# Reading a minibinder interface with Shroom family member 4

The target was Shroom family member 4 from Cyprininae, and the sequence used may represent one domain of it.

Target sequence: METVEQLVSFQHIHVQLNGGAPWGFTLKGGLEHGEPLIITKIEEGGKAAQCKKLRVGDELVNINGSALYGSRQEALILIKGSYRVLKIVVRRYADIQIC

Starting minibinder, 82 residues: GMEELLDKREKEFEEVMKKIKPSPEKEMYERFFRHHLKLLRNVIKDIDFYSKEQQESFLEVMLEFVQTSEDMEEKMLKKQNQ

In silico complex, binder last:
């Protein structure tokens, strides 16, 4: 441990969406750009919005039980290949700073 | 169809890899390509269970991967010839 770090917490949120595409969210970033995969939009009235668990800024880390390498194309293949059920895990930071 | 497109893309991949000198970058790309190809083939096995709209959407994703992999291979060949 080379530096003193602030206390940072994050949580993993498990979400299941049902009924098939469209799932109602949009991704940006990915390994192709040296960036994490981030939910950038949640469509009003869509399945993602209706589950009330997802937020813009959540990082996508697992799809249907597969831990992602983090490529945007990888995520799109898995999402588009999700027939009736999409199970995702997102990481969300909850910054709790304790000195 | 989709299977034939991937078979062609895979054959092209194999031929290009024969021309690229061994390196960590080459190994990373080979794993990237084979991983994505495996994912695509898994979806295609069951493609008839998908709606027409879903099949068209998946085709777009597949074509994007084909283009990306061709571009990456072209860049690797150009870099090697410098």
């Amino acid at each position: 441990m080379e530096t003193v770090e602030q206390l940072v917490s994050f949580q993993h949120i498990h979400v299941q969406l049902n009924g098939g595409a469209p799932w109602g969210f949009t991704l940006k970033g990915g390994l192709e750009h040296g960036e994490p995969l981030i939910i950038t939009k949640i469509e009003e009235g869509g399945k993602a919005a209706q589950c009330k668990k997802l937020r813009v800024g959540d990082e996508l880390v697992n799809i249907n039980g597969s831990a992602l390498y983090g490529s945007r194309q990888e995520a799109l293949i898995l999402i588009k290949g999700s027939y009736r059920v999409l199970k995702i895990v997102v990481r969300r930071y909850a910054d709790i700073q304790i000195c | 169809g989709m299977e034939e497109l991937l078979d062609k893309r895979e054959k092209e991949f194999e031929e290009v890899m024969k021309k690229i000198k061994p390196s960590p970058e080459k190994e990373m790309y080979e794993r990237f390509f084979r991983h994505h190809l495996k994912l695509l083939r898994n979806v295609i096995k069951d493609i008839d269970f998908y709606s027409k709209e879903q099949q068209e959407s998946f085709l777009e994703v597949m074509l994007e991967f084909v283009q990306t992999s061709e571009d990456m291979e072209e860049k690797m060949l150009k870099k090697q010839n410098q």

The site centered on a target helix, with polar R72, Q73 and E74 followed by hydrophobic L76, I77 and L78, then K80 and G81. Target loops supplied Y69 and S71 at one end and Y83 at the other. The binder faced this surface with helices 2 and 3 and the loop between them.

All structures were predicted, and every binding outcome came from evaluating those computed interfaces, not from measurement. Each variant was built on the current lead, initially the starting design, and compared with it. Changes always refer to the binder.

## 1. H35→R

With H35→R, predicted binding was reduced. On helix 2, H35 had rested against target Y69 and E74 and hydrogen-bonded to the latter. Arginine might seem a natural partner for glutamate, but the variant could not be placed reliably, so a poor fit of the longer side chain is only an inference. H35 stayed.

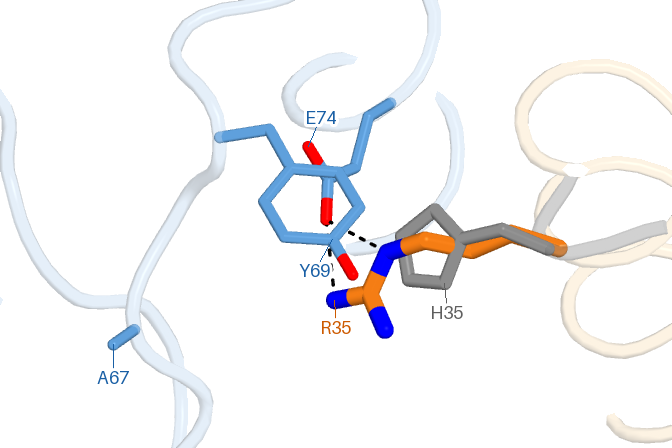
H35→R beside target A67, Y69 and E74, with the old side chain gray, the new one orange and target residues blue. Throughout, dashed lines are the polar contacts of just the one model drawn; the description keeps to bonds found in a majority of the models.

## 2. F32→M

F32→M gave much higher predicted affinity. The phenylalanine on helix 2 had only grazed target S71 and Q73, whereas methionine settled against target Y69. Elsewhere, binder F58 gained contact with target K80 and G81, while binder T68 lost its hydrogen bond to target Q73. A flexible hydrophobic chain probably let the binder sit better than the rigid ring had. This variant became the current lead.

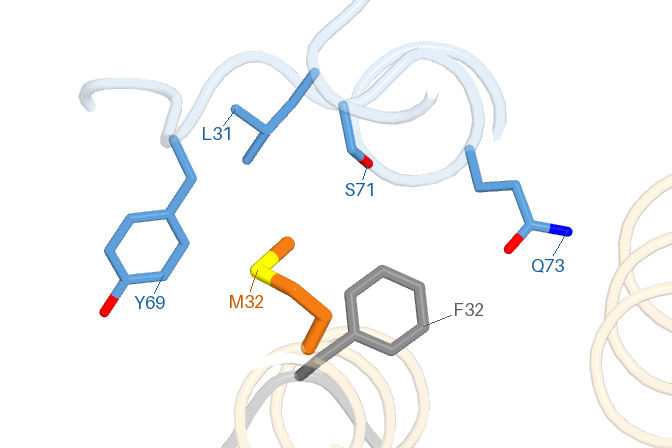
F32→M with target L31, Y69, S71 and Q73.

## 3. H35→I + S57→D

The variant H35→I + S57→D was far less likely to bind, by the model, and was dropped. No dependable arrangement of the complex emerged. Isoleucine could not reproduce the hydrogen bond from H35 to target E74. On helix 3, S57 had hydrogen-bonded to target K80, which aspartate could in principle also do, but the changes were not separated.

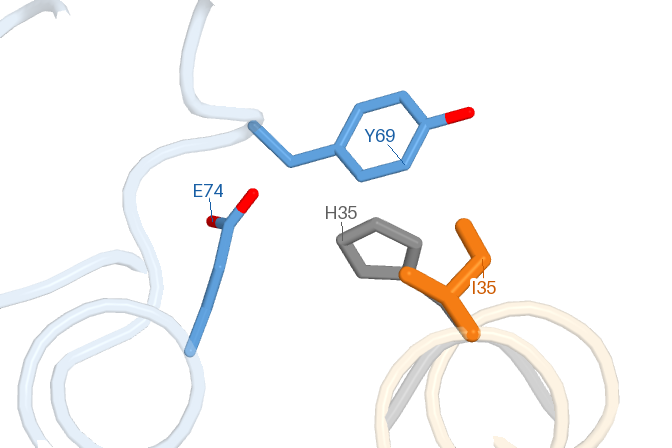
H35→I laid onto the earlier pose, near target Y69 and E74.

## 4. F58→V + V61→A

Predicted affinity was lower for F58→V + V61→A. On helix 3, F58 had covered target I77, K80 and G81, and V61 had met target L76, I77 and K80. The new V58 hardly reached the surface, and A61 retained only target K80. That lysine gained a salt bridge with binder E60 but lost its hydrogen bond to binder S57. The smaller side chains probably left the target helix poorly covered, and neither was kept.

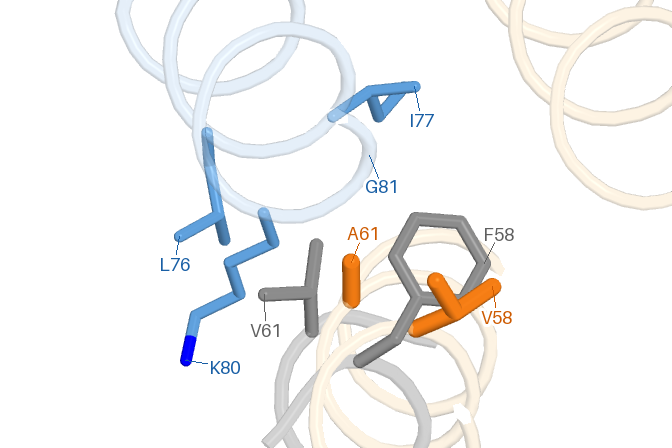
F58→V + V61→A opposite target L76, I77, K80 and G81.

## 5. F58→I + F65→I

F58→I + F65→I left predicted binding essentially unchanged. I58 kept only the contact with target K80, but I65, farther along helix 3, lay against target Q73 and I77, where F65 had merely brushed Q73. Binder T68 regained its hydrogen bond to target Q73, while binder Q54 lost one to the target Y83 backbone. Gains and losses may have balanced, and the current lead stood.

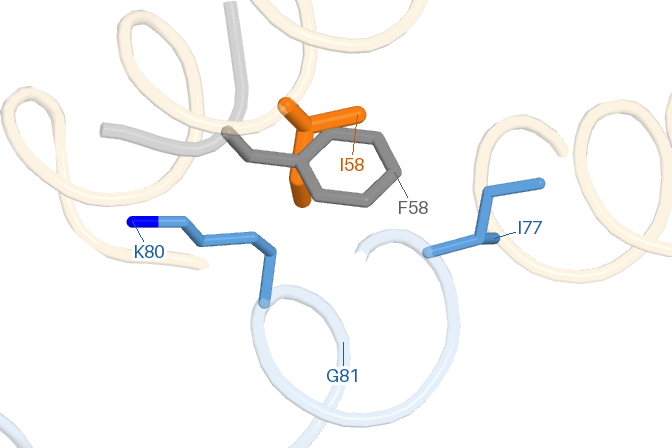
F58→I with target I77, K80 and G81.

## 6. H35→I + E64→Q

Combining H35→I + E64→Q greatly reduced predicted binding. The model found no convincing placement. Isoleucine again removed the group that hydrogen-bonded to target E74, and glutamine removed the charge behind the salt bridge from E64, on helix 3, to target R72. Either loss could have contributed, and both changes were discarded.

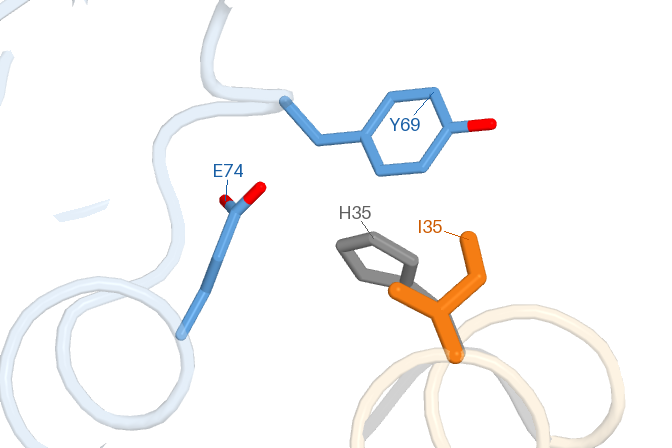
H35→I superimposed on the earlier pose, with target Y69 and E74.

## 7. H35→R + H36→D

By the model, H35→R + H36→D made the design less likely to bind. R35 stayed against target Y69 and formed a salt bridge with target E74. Its neighbor H36 had hydrogen-bonded to target S71 and contacted target Q73, E74 and I77, of which D36 kept only I77. Aspartate may have been too short to reach the serine, although H35→R had also fared worse alone. Neither change was retained.

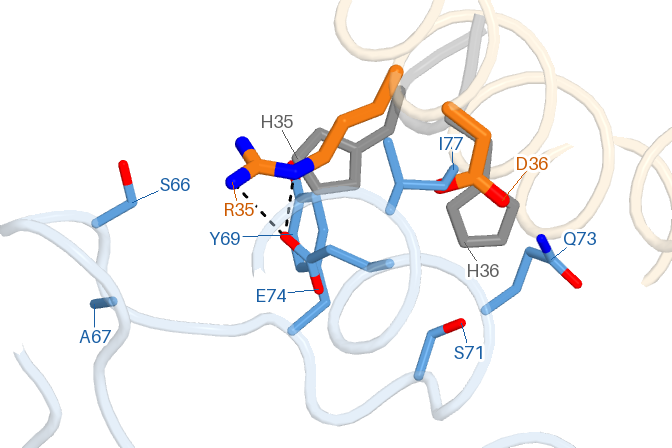
H35→R + H36→D among target residues including Y69, S71, Q73, E74 and I77.

## 8. H36→E + Y50→F

Predicted binding improved with H36→E + Y50→F. Glutamate, a carbon longer than aspartate, preserved the hydrogen bond to target S71 and contact with target Q73 and I77. In the binder loop, F50 gave up tyrosine's hydrogen bond to the target G81 backbone but still lay against G81 and Y83.

Binder D46 and F49 also gained contact with target Y83, and the backbone of binder V61 hydrogen-bonded to target Q73. The benefit could not be assigned to either change alone, and both entered the current lead.

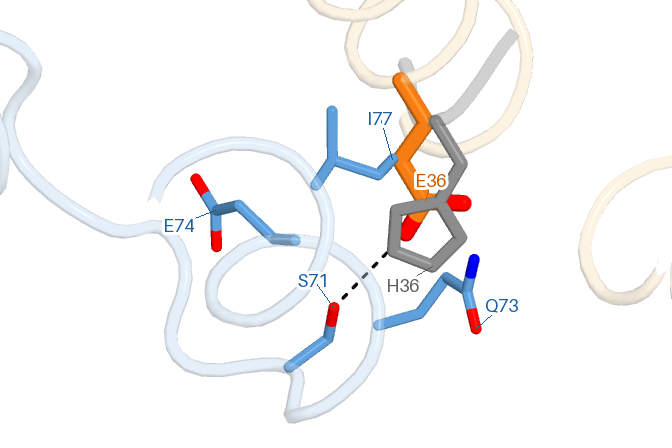
H36→E beside target S71, Q73, E74 and I77.

## 9. F50→L + E64→K

F50→L + E64→K had much lower predicted affinity and was set aside. Its bound position was uncertain. F50 had covered target G81 and Y83, while E64 by now only skimmed target Q73. Leucine may have fitted the loop contact poorly, or lysine may have been repelled by target R72, the glutamate's earlier partner.

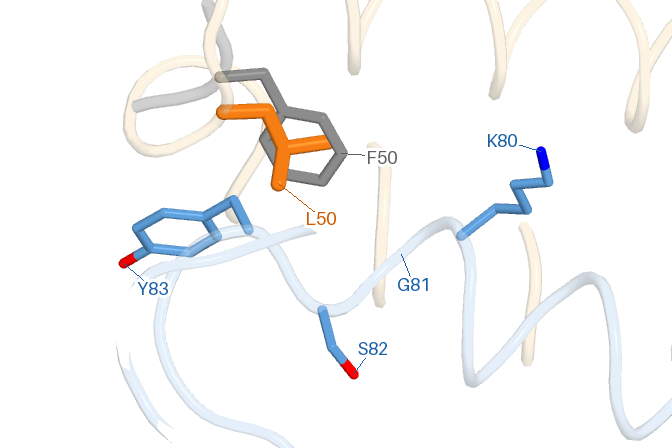
F50→L laid onto the earlier pose, near target K80, G81, S82 and Y83.

## 10. M32→L + E36→Q

After M32→L + E36→Q, predicted binding was reduced. Locally, little seemed lost: L32 touched target Y69 and S71, and Q36 still hydrogen-bonded to that serine. Farther away, binder D46 left target Y83, binder F58 left target I77, and hydrogen bonding to target Q73 moved from binder V61 to E64 and T68. These conservative changes may have shifted the whole interface, and neither was carried forward.

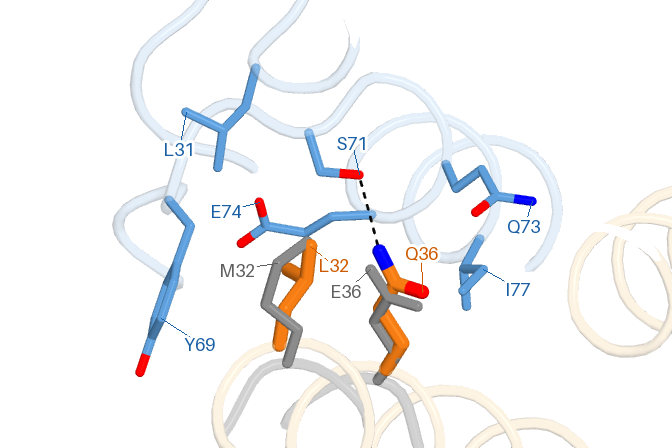
M32→L + E36→Q with target L31, Y69, S71, Q73, E74 and I77.

## 11. L40→I + F50→Y

The pair L40→I + F50→Y lowered predicted affinity. On helix 2, I40 met target I77 as leucine had. Y50 restored the hydrogen bond to the target G81 backbone and binder F65 gained contact with target Q73, but binder D46 lost target Y83. The contacts did not clearly explain the result, a reminder that an added hydrogen bond guarantees nothing. The current lead remained.

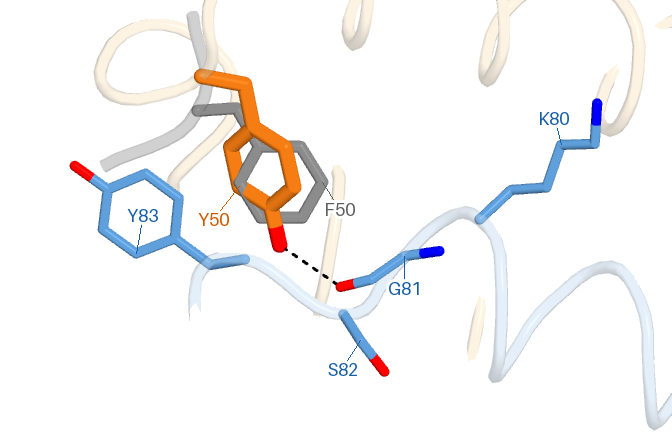
F50→Y beside target K80, G81, S82 and Y83.

## 12. H35→N + L40→Q

With H35→N + L40→Q, the model judged binding far less likely. It offered no trustworthy complex to inspect. Asparagine may have been too short to replace histidine's hydrogen bond to target E74, and glutamine put a polar amide where L40 had met hydrophobic target I77. The pair was rejected.

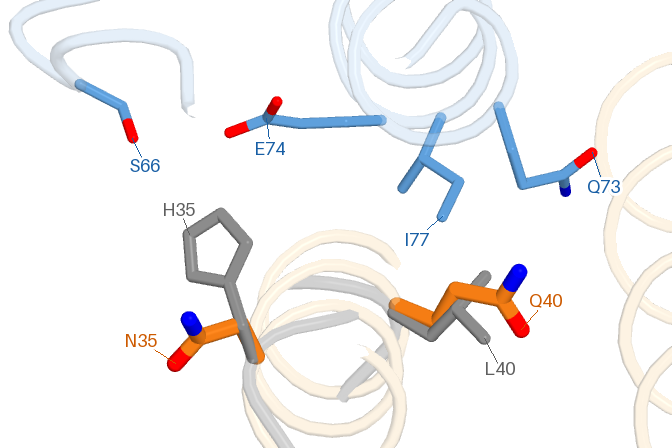
H35→N + L40→Q overlaid on the earlier pose, with target S66, Q73, E74 and I77.

## 13. E64→W

E64→W sharply reduced predicted binding. The glutamate had made only glancing contact with target Q73, and the variant lacked a reliable placement, so the contacts did not account for so large an effect. Added bulk or the loss of negative charge near target R72 might have mattered. E64 was kept.

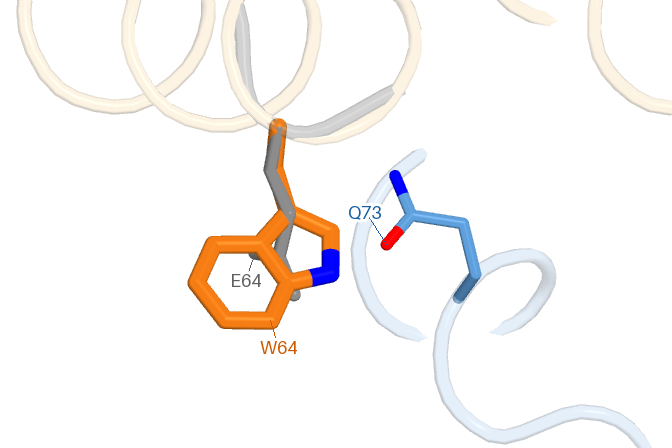
E64→W laid onto the earlier pose, next to target Q73.

## 14. R31→T + F50→M

Predicted affinity was higher with R31→T + F50→M. On helix 2, R31 had made no lasting target contact, whereas the compact threonine leaned on target Y69. M50 held target Y83 but not G81, and binder F58 lost target I77 and G81. The new tyrosine contact may have outweighed those losses, though neither change was tested alone. Both passed into the current lead.

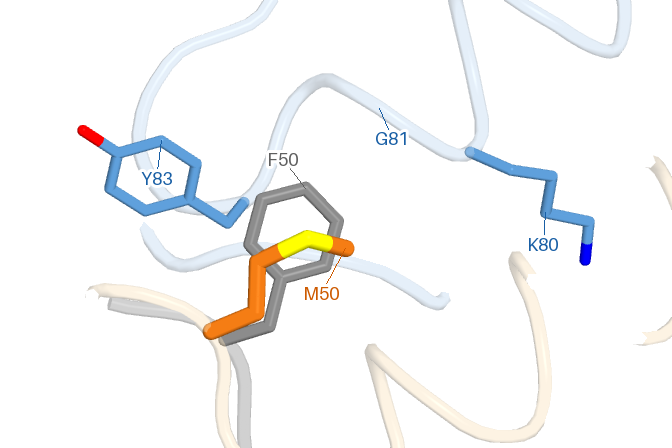
F50→M with target K80, G81 and Y83.

## 15. Q54→E

For Q54→E, predicted binding was about the same. On helix 3, Q54 had rested on target Y83 and hydrogen-bonded to its backbone. Glutamate made only faint contacts there and with nearby target residues such as G20, S82 and R84. The glutamine's hydrogen bond therefore appeared dispensable, but the change brought no gain and was not adopted.

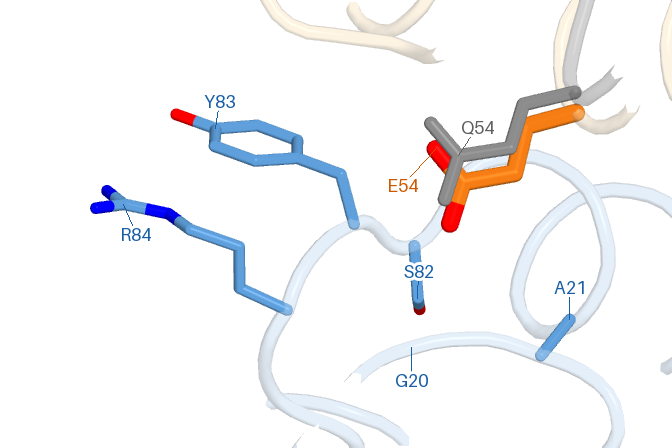
Q54→E among target G20, A21, S82, Y83 and R84.

## 16. L39→Q

L39→Q made binding much less likely, according to the model. L39, on helix 2, had nestled against target L78, and with glutamine there the binder found no well-defined position. Burying a polar amide against a hydrophobic side chain was probably costly. The leucine stayed.

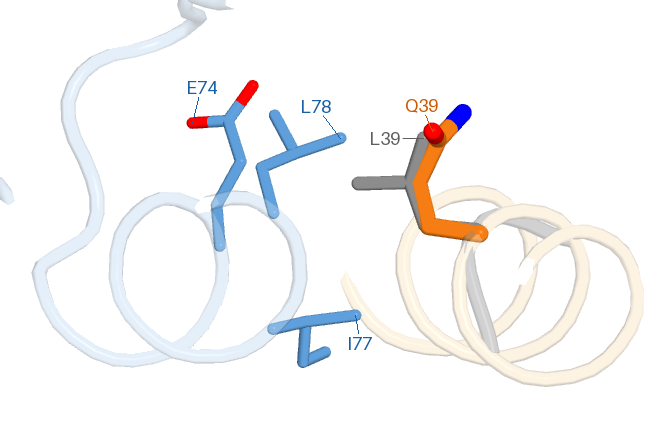
L39→Q superimposed on the earlier pose, near target E74, I77 and L78.

## 17. L39→Y

Predicted affinity was far lower with L39→Y. Again no credible complex showed what replaced the contact with target L78. Tyrosine offered hydrophobic surface, but on a larger, rigid ring with a polar tip. Together with the glutamine result, this suggested that both size and nonpolar character mattered here. L39 was retained.

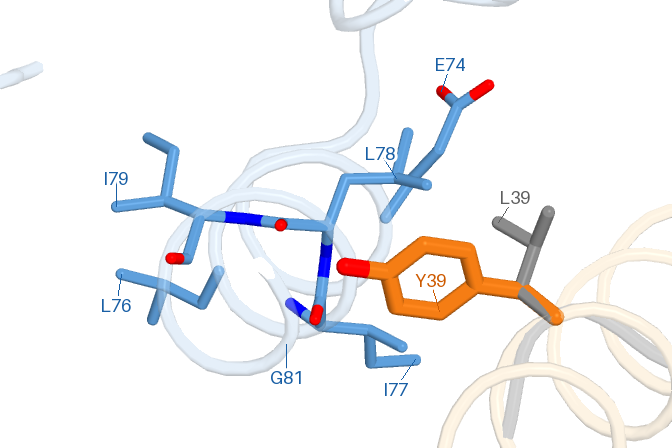
L39→Y laid onto the earlier pose, with target residues including E74, I77, L78 and G81.

## 18. H35→R

Made in the current lead, H35→R again reduced predicted binding. Arginine formed a salt bridge with target E74 and a hydrogen bond to the target A67 backbone, but lost histidine's contact with target Y69. Histidine's compact polar ring probably suited this spot better than a long charged chain, and the change was not kept.

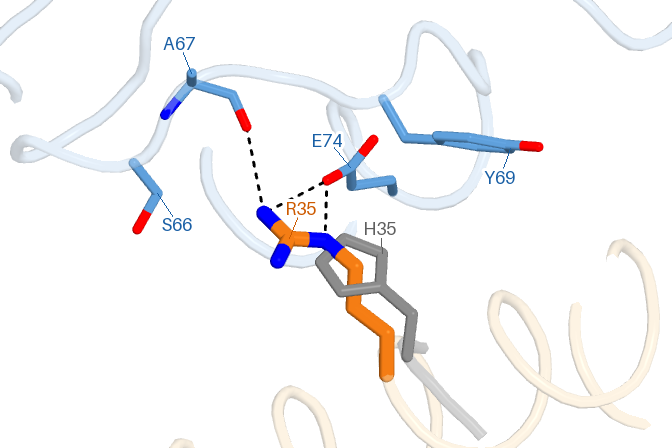
H35→R beside target S66, A67, Y69 and E74.

## The final design and what the target wants

The best design overall was variant 14, which carried R31→T + F32→M + H36→E + Y50→M relative to the start. Its predicted binding was greatly improved, and its interface was modelled with confidence.

Final sequence: GMEELLDKREKEFEEVMKKIKPSPEKEMYETMFRHELKLLRNVIKDIDFMSKEQQESFLEVMLEFVQTSEDMEEKMLKKQNQ

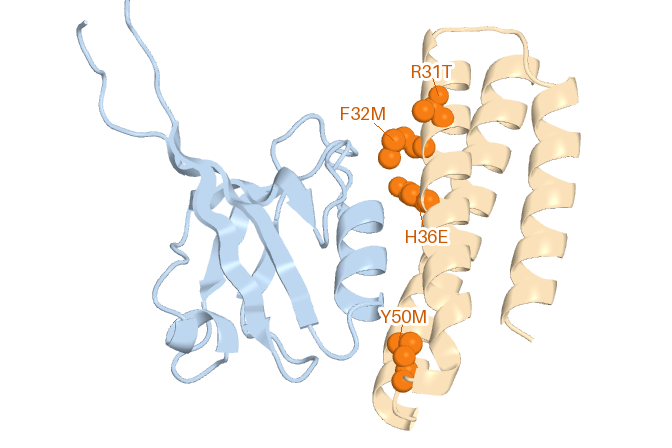
The final complex, with the target pale blue, the binder pale orange and side chains that differ from the start as orange spheres.

Around target Y69, S71 and E74, the predictions favor closely fitted side chains. Binder T31 and M32 meet the tyrosine, with M32 the only improvement isolated by a single change. Binder H35 hydrogen-bonds to target E74, and binder E36 reaches target S71 despite lying near the like charge of target E32.

Along the target helix, they favor hydrophobic cover: binder L39 on target L78, L40 on target I77, V43 on target G81, V61 across target L76, I77 and K80, and a sizable nonpolar residue at 58. Binder S57 adds a hydrogen bond to target K80. Target Y83 is met by binder D46, F49, M50 and Q54, the last of which tolerated glutamate.

The predictions argue against replacing binder H35, even to gain a salt bridge, against polar or bulky residues at 39, and against shrinking 58 and 61 together. They also favor keeping binder E64, since every variant that replaced it fared far worse, although only tryptophan was tested alone.